# Fitting a nanobody to a hydrophobic, helical surface

A surface rich in leucine, methionine and alanine poses an awkward chemical problem. Its side chains are favorable to bury, but they offer few hydrogen bonds to hold a partner in one orientation. A binder has to match their shape while accommodating the polar and charged groups around them. The target here, an ictacalcin-like protein from Clupeocephala (possibly a single domain of it), presented such a site, built mostly from helices.

Target sequence: MSLMSAMATLIKIFDDYAGKDGDASTLSNSEVKALLKKEFGAKCETASEKAQCDKMFADLDANGDGKVDFTEFVTLVAALTSLIKGSM

Starting nanobody: QVQLVESGGGVVQTGDSLMLSCTVSGHTYSIFAIGWFRQTPRKQREFVAAIISIIGLAIYGNSVKGRFTVSRDNAKNMVYLRMNSLKPEDTAVYFCAVLRRLSPYVKEPEEYDYWGQGTQVTVSS

The two are predicted to dock like this:
Amino acid sequence: MSLMSAMATLIKIFDDYAGKDGDASTLSNSEVKALLKKEFGAKCETASEKAQCDKMFADLDANGDGKVDFTEFVTLVAALTSLIKGSM
Amino acid sequence: QVQLVESGGGVVQTGDSLMLSCTVSGHTYSIFAIGWFRQTPRKQREFVAAIISIIGLAIYGNSVKGRFTVSRDNAKNMVYLRMNSLKPEDTAVYFCAVLRRLSPYVKEPEEYDYWGQGTQVTVSS
Repeated sequence: MSLMSAMATLIKIFDDYAGKDGDASTLSNSEVKALLKKEFGAKCETASEKAQCDKMFADLDANGDGKVDFTEFVTLVAALTSLIKGSM
Repeated sequence: QVQLVESGGGVVQTGDSLMLSCTVSGHTYSIFAIGWFRQTPRKQREFVAAIISIIGLAIYGNSVKGRFTVSRDNAKNMVYLRMNSLKPEDTAVYFCAVLRRLSPYVKEPEEYDYWGQGTQVTVSS
């Protein structure tokens, strides 16, 4: 496994989720939820869980335009990766 | 406004188990993590454990790993700290705290936005 391969995988994952709503350069609310559920095991099913997932999207959407770009996605990944490393 | 209420503290013997609870109310914002910290009189607050709300990832301080377990019940807006194999050095006031924003620094007390009043745990030798 190379670092370049890991980075290419991140890009591919983002692109795979972002391509579903016609704007392939950003993630919508539903695409972020799908990504969190599939890639991180997030639960967004009860009312409380949905509220937390919606709030996570809002926090990632730094400029408030209803979309999460690749830089914002990488910020999420970096934070979670750091936390996972700290849990080992 | 987020409010936090800890419960479950008390006096126990070395080797005992104890479970602390934290009730979180006033949800107007995203909660990224809920943490447990502890403090003795001459020391800074020590990180004990945290849970990352949306993914359920638990993170532990080195001194408690393998002995303590953090868990959550989202339906009841509660977070628990189960403490097994307690030692006299675990004696402290235990606080729960809420971190609202996405951050990798969940072990740092300065990152946390809201704090409970604390519950005393005393472990007799």

Every structure and outcome below came from a prediction model, and no binding was measured. Residues are numbered sequentially along each chain, without an antibody numbering scheme. In each round, a script applied edits to the best design so far, called the template.

At the start, the binder's F32 in CDR1, I52, L57 and I59 in CDR2, and V106 in CDR3 all gathered around target L83. Binder F32, I54 and L102 met target M56, and framework residue K65 hydrogen-bonded to the backbone at the target's C-terminus.

## Round 1: I52L, A58S and S103D

With I52L and A58S in CDR2 and S103D in CDR3, predicted binding was essentially unchanged, and the template was kept. Leucine lay against target L83 as isoleucine had, while positions 58 and 103 still only grazed target S87 and L83, respectively. New contacts from CDR2 to target Q52 and L80 brought no net benefit.

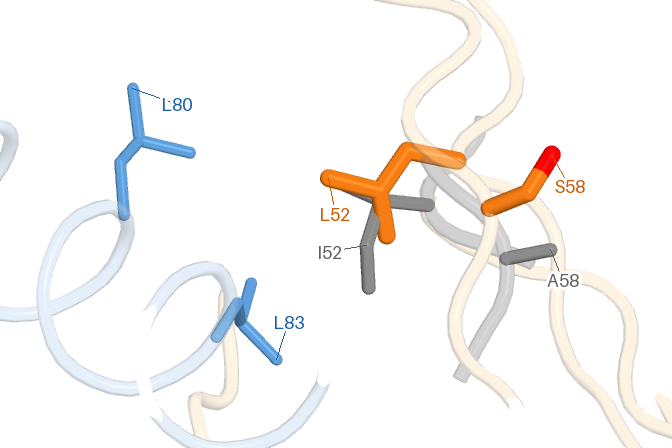
I52L and A58S near target L80 and L83, with old side chains in gray, new ones in orange and target residues in blue. Each close-up shows one of several predicted models, with close polar atoms joined by dashes; the description keeps to bonds found in a majority of the models.

## Round 2: F32G

The CDR1 edit F32G was predicted to be harmless, though it was not adopted. The phenylalanine ring had covered target M56 and L83, whereas glycine made no lasting contact. Other residues may have compensated: binder I55 and L102 picked up target L80 and binder L57 reached target S87, although L102 let go of target L76.

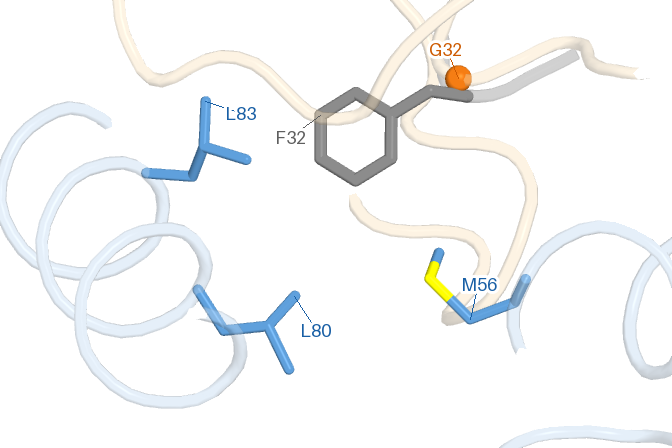
F32G beside target M56, L80 and L83.

## Round 3: L57Q

L57Q, in CDR2, was predicted to impair binding and was dropped. Leucine had rested on target L83 and I84, and with glutamine the binder could not be placed reliably. A polar amide was probably a poor partner for these two aliphatic side chains, which cannot replace its hydrogen bonds to water.

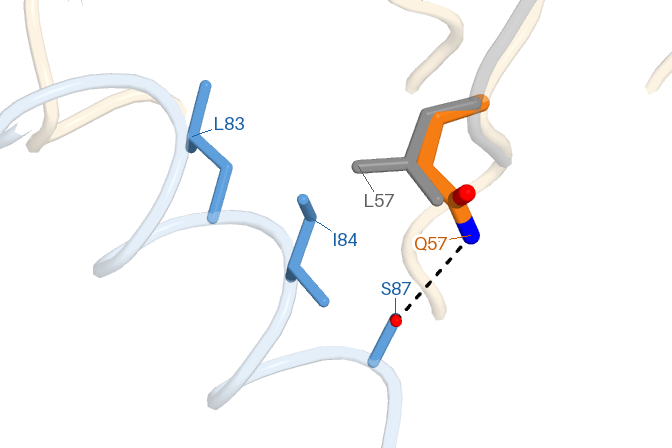
L57Q with target L83, I84 and S87.

## Round 4: P104L

Predicted affinity was lower after P104L in CDR3, so proline stayed. It had sat against the small target residue A79, but the leucine variant gave no dependable pose to compare. Proline is compact and restrains the backbone, and either property could have mattered.

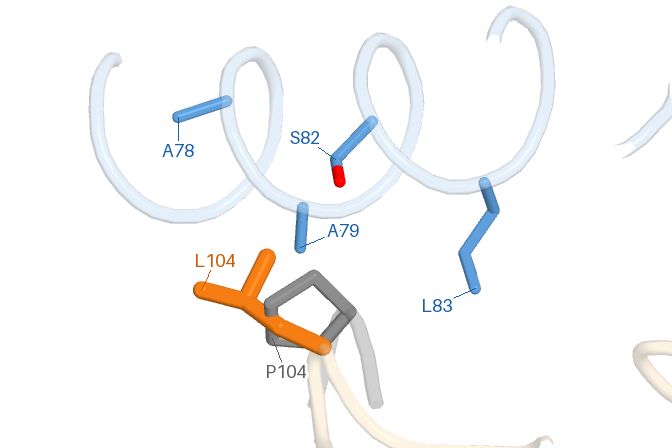
P104L alongside target A78, A79, S82 and L83.

## Round 5: I54Y

I54Y, in CDR2, was predicted to destabilize the complex and was discarded. Isoleucine had nestled against the target's sulfur-containing C53 and M56. The variant's binding geometry was uncertain, but a long, rigid ring with a polar tip may have fitted this nonpolar spot less well.

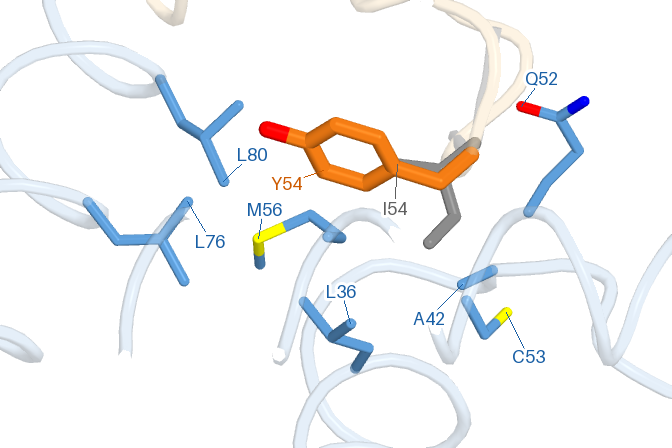
I54Y among target residues including L36, A42, C53 and M56.

## Round 6: I59L

The CDR2 edit I59L improved predicted binding and entered the template. Isoleucine had contacted only target L83, while leucine also reached G86 and S87, and binder L57 gained a contact with S87 too. The two side chains are isomers, so the benefit probably came from shape: branching farther from the backbone seemed to suit the end of this target helix.

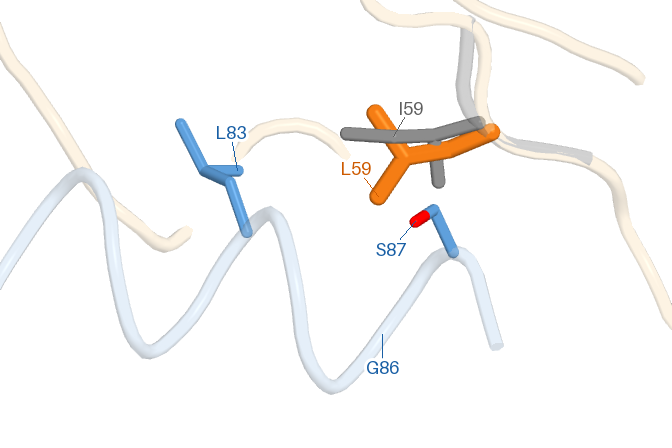
I59L next to target L83, G86 and S87.

## Round 7: L59Y

L59Y, at the same position, reduced predicted binding, and leucine was retained. Tyrosine preserved the contacts with target L83, G86 and S87 and added a hydrogen bond to the L83 backbone. Further hydrogen bonds joined the backbones of binder I54 and target K43, and linked binder N74 to target E49. These gains did not explain the result, a reminder that extra contacts need not mean a better design.

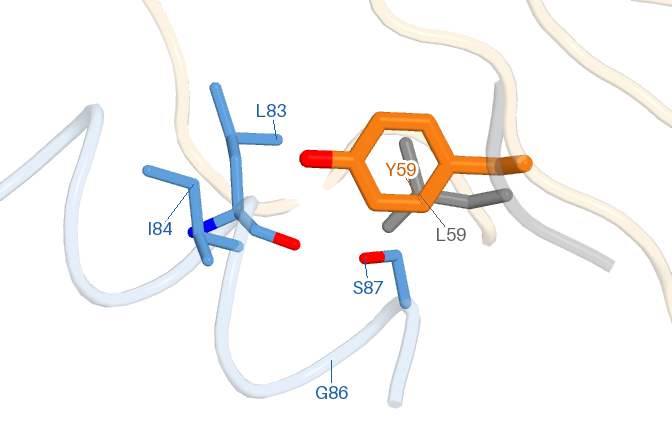
L59Y with target L83, I84, G86 and S87.

## Round 8: Y29S and I54L

Together, Y29S in CDR1 and I54L in CDR2 were predicted to be helpful, and both were carried forward. Tyrosine had leaned on target A51, whereas serine only brushed A51, Q52 and K55. Leucine at 54 kept target C53 and M56 and extended to L36, A42 and Q52. That broader, mostly hydrophobic fit was a plausible source of the gain, but neither edit was tried alone.

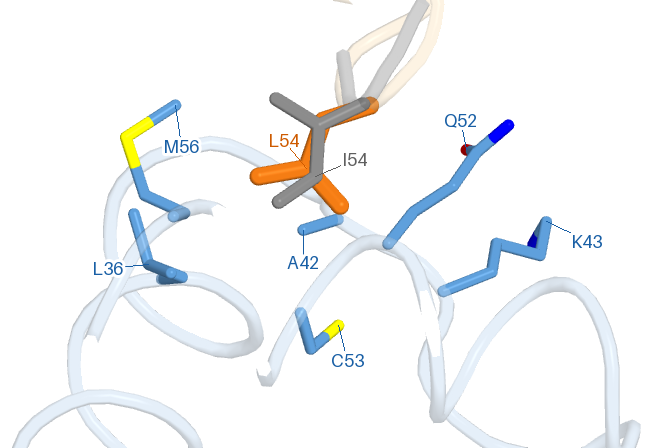
I54L amid target L36, A42, K43, Q52, C53 and M56.

## Round 9: L59Y

Applied to the updated template, L59Y was predicted to impair binding severely and was rejected. Leucine had lain along target L83, G86 and S87, while tyrosine this time yielded no trustworthy arrangement of the complex. Losses in two backgrounds suggested that the position suited leucine better than a larger aromatic side chain.

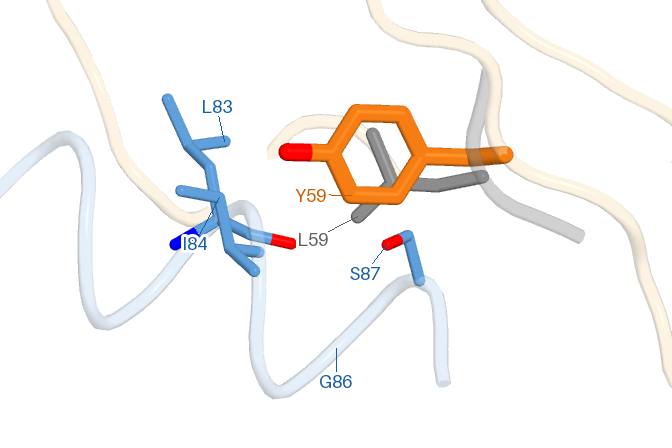
L59Y near target L83, I84, G86 and S87.

## Round 10: S30H and V106S

Predicted affinity was much lower with S30H in CDR1 and V106S in CDR3, and neither was kept. Serine 30 had made slight contact with target K55, and valine 106 had helped cover target L83. The variant's position on the target was unresolved. Losing a hydrophobic contact, placing a bulky ring beside the lysine, or both could have been responsible.

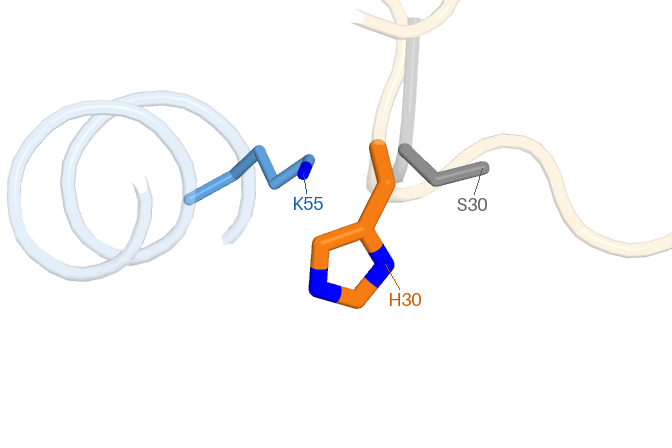
S30H beside target K55.

## Round 11: S30D, S53P and A58Y

S30D in CDR1, with S53P and A58Y in CDR2, was predicted to stabilize the complex, and all three joined the template. Aspartate settled against target K55, which serine had only skimmed, and the backbone of binder I31 gained a hydrogen bond to target Q52. Positions 53 and 58 remained in marginal contact with target Q52 and S87, respectively. A negative charge near lysine may have helped, and proline may have stiffened the loop, but the contributions could not be separated.

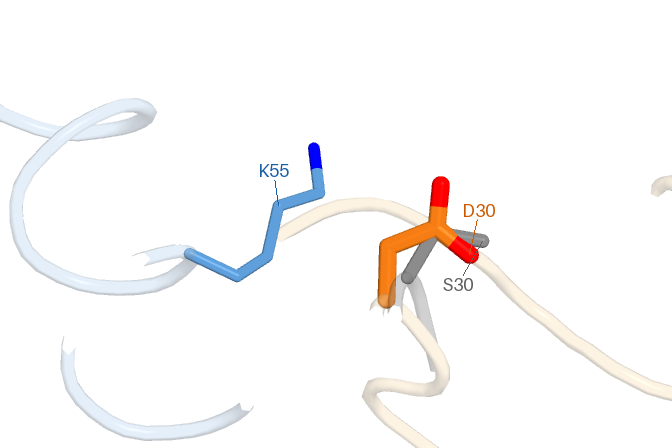
S30D next to target K55.

## Round 12: L54W and P104Q

The pairing of L54W in CDR2 and P104Q in CDR3 was predicted to be harmful and was set aside. In this template, leucine 54 contacted target A42 and M56; tryptophan added L36, Q52 and a backbone hydrogen bond with K43. Glutamine kept proline's contact with target A79 and added S82.

However, binder L102 lost target L76 and A79, and binder L57 lost target S87. The larger side chains may have made their contacts at the expense of the fit elsewhere.

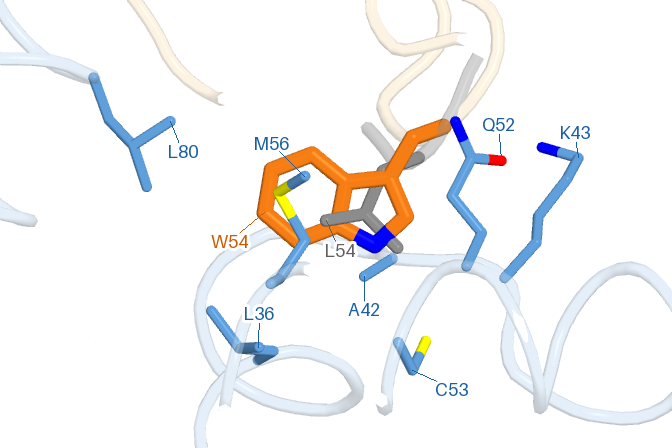
L54W among target residues including L36, A42, K43, Q52 and M56.

## Round 13: L102W

L102W, in CDR3, sharply reduced predicted binding, so the template stood. Leucine had contacted target M56, L76 and A79, with a backbone hydrogen bond to target D59. Tryptophan retained all of this and spread onto target D59, L80 and L83. Meanwhile, binder F32 lost target M56 and L83, and binder L57 lost target S87, suggesting that the large indole ring crowded other residues off the surface.

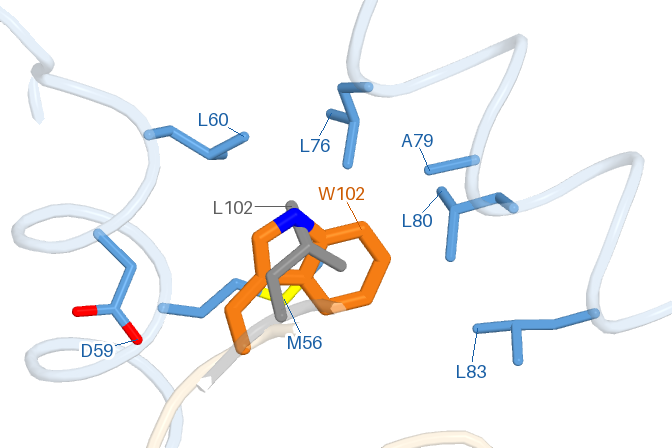
L102W with target residues including M56, D59, L76, A79 and L83.

## Round 14: L99R

Predicted affinity was higher with the CDR3 edit L99R, which became part of the template. Neither leucine nor arginine made a persistent target contact, so the effect was presumably indirect, perhaps through loop shape or overall charge. Binder R101 gained a salt bridge with target D59, framework N74 hydrogen-bonded to target S48, and binder L54 regained target L36. In exchange, the backbone hydrogen bonds from binder I31 to target Q52 and from binder L102 to target D59 disappeared.

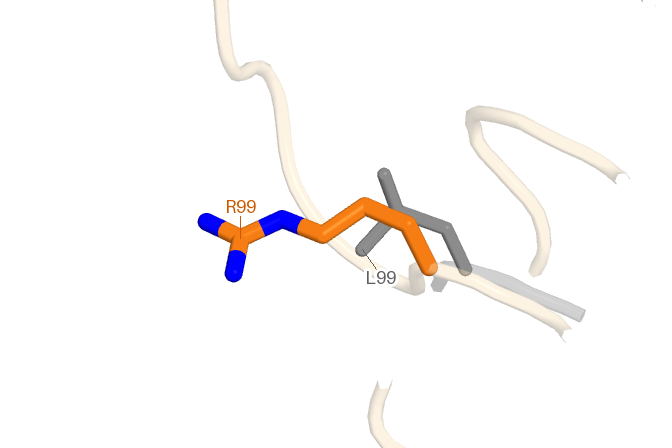
L99R, with no target residue close enough to be drawn.

## Round 15: S103R

S103R, also in CDR3, was predicted to destabilize the complex greatly and was not retained. Both side chains lay at the fringe of target L83, so local contacts did not account for the drop. Farther away, binder L54 lost target L36 and C53, and binder N74 lost its hydrogen bond to target S48. Since aspartate had been tolerated here among the round 1 edits, arginine's length or positive charge may have shifted how the binder sat.

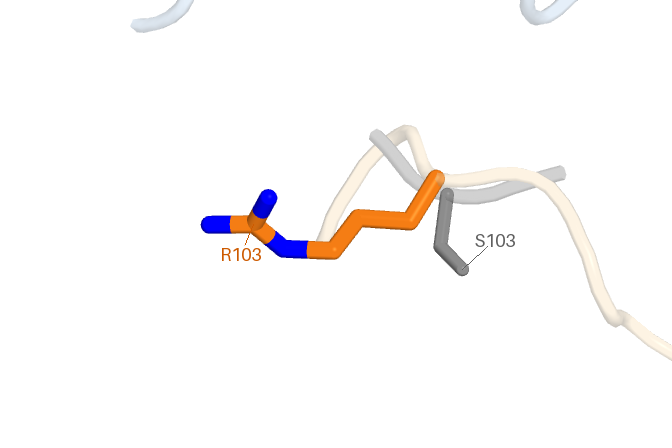
S103R, with no target residue near enough to appear.

## Round 16: S29D, F32I and P104T

Combining S29D and F32I in CDR1 with P104T in CDR3 left predicted binding much reduced, and none was adopted. In the template, S29 lightly touched target A51 and K55, F32 covered target M56, L80 and L83, and P104 met target A79. The variant gave no reliable structure to inspect. Losing proline was a reasonable suspect given round 4, although either CDR1 edit could have contributed.

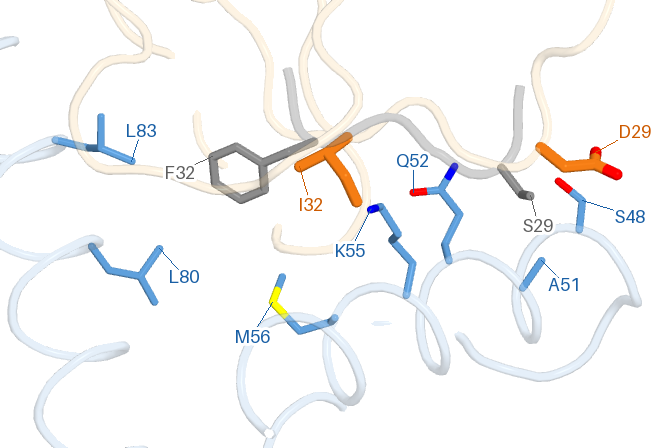
F32I and S29D with target residues including A51, K55, M56, L80 and L83.

## Round 17: R100S

R100S, in CDR3, left predicted binding about unchanged, and the template kept its arginine. Both residues hydrogen-bonded to target K55 through their own backbone, which probably explained why the side chain could be swapped.

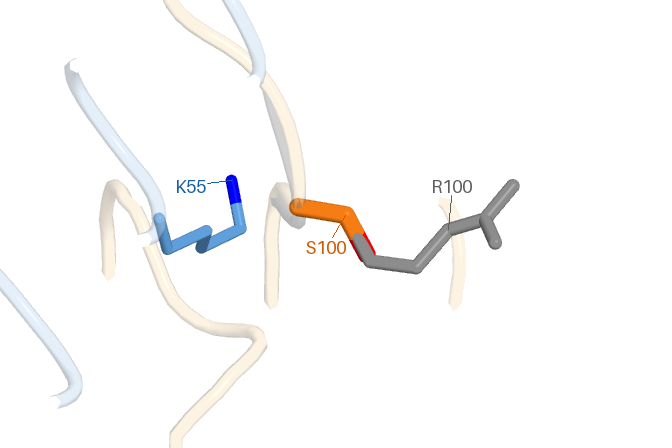
R100S beside target K55.

## The resulting design

The best design was the template from round 14, carrying Y29S, S30D, S53P, I54L, A58Y, I59L and L99R. Its predicted binding was greatly improved over the start, and its interface was modelled with confidence.

Final sequence: QVQLVESGGGVVQTGDSLMLSCTVSGHTSDIFAIGWFRQTPRKQREFVAAIIPLIGLYLYGNSVKGRFTVSRDNAKNMVYLRMNSLKPEDTAVYFCAVRRRLSPYVKEPEEYDYWGQGTQVTVSS

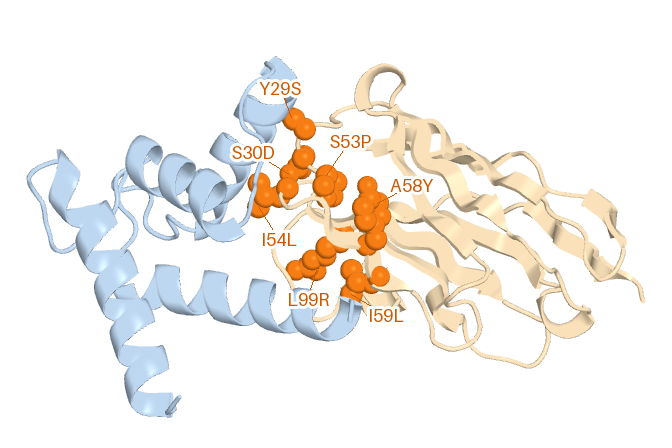
The whole final complex, with the target in pale blue, the binder in pale orange and side chains that differ from the start as orange spheres.

## What this target wants from a binder

The predictions favored medium-sized hydrophobic side chains across the core of the interface. That meant leucine at binder position 54 for the target patch around L36, C53 and M56, leucines at 57 and 59 along target L83 to S87, and leucine at 102 against target M56, L76 and A79. Binder I52, I55, V106 and F32 completed the nonpolar surface, although the F32 ring was dispensable in the starting design. Proline was favored at 104, as every design that replaced it fared worse.

Around that core, the favored design paired polar groups: binder D30 with target K55, binder R101 with target D59, and binder N74 with target S48. Binder K65 and K107 hydrogen-bonded to the target's C-terminal backbone. Arginine was preferred to leucine at 99, despite making no steady contact.

The predictions argued against tyrosine at binder positions 54 and 59, tryptophan at 102, glutamine at 57 and arginine at 103. Tryptophan at 54 and serine at 106 were also suspect, though tried only alongside other edits. Overall, they favored side chains that fitted alongside their neighbors over larger ones that made more contacts of their own.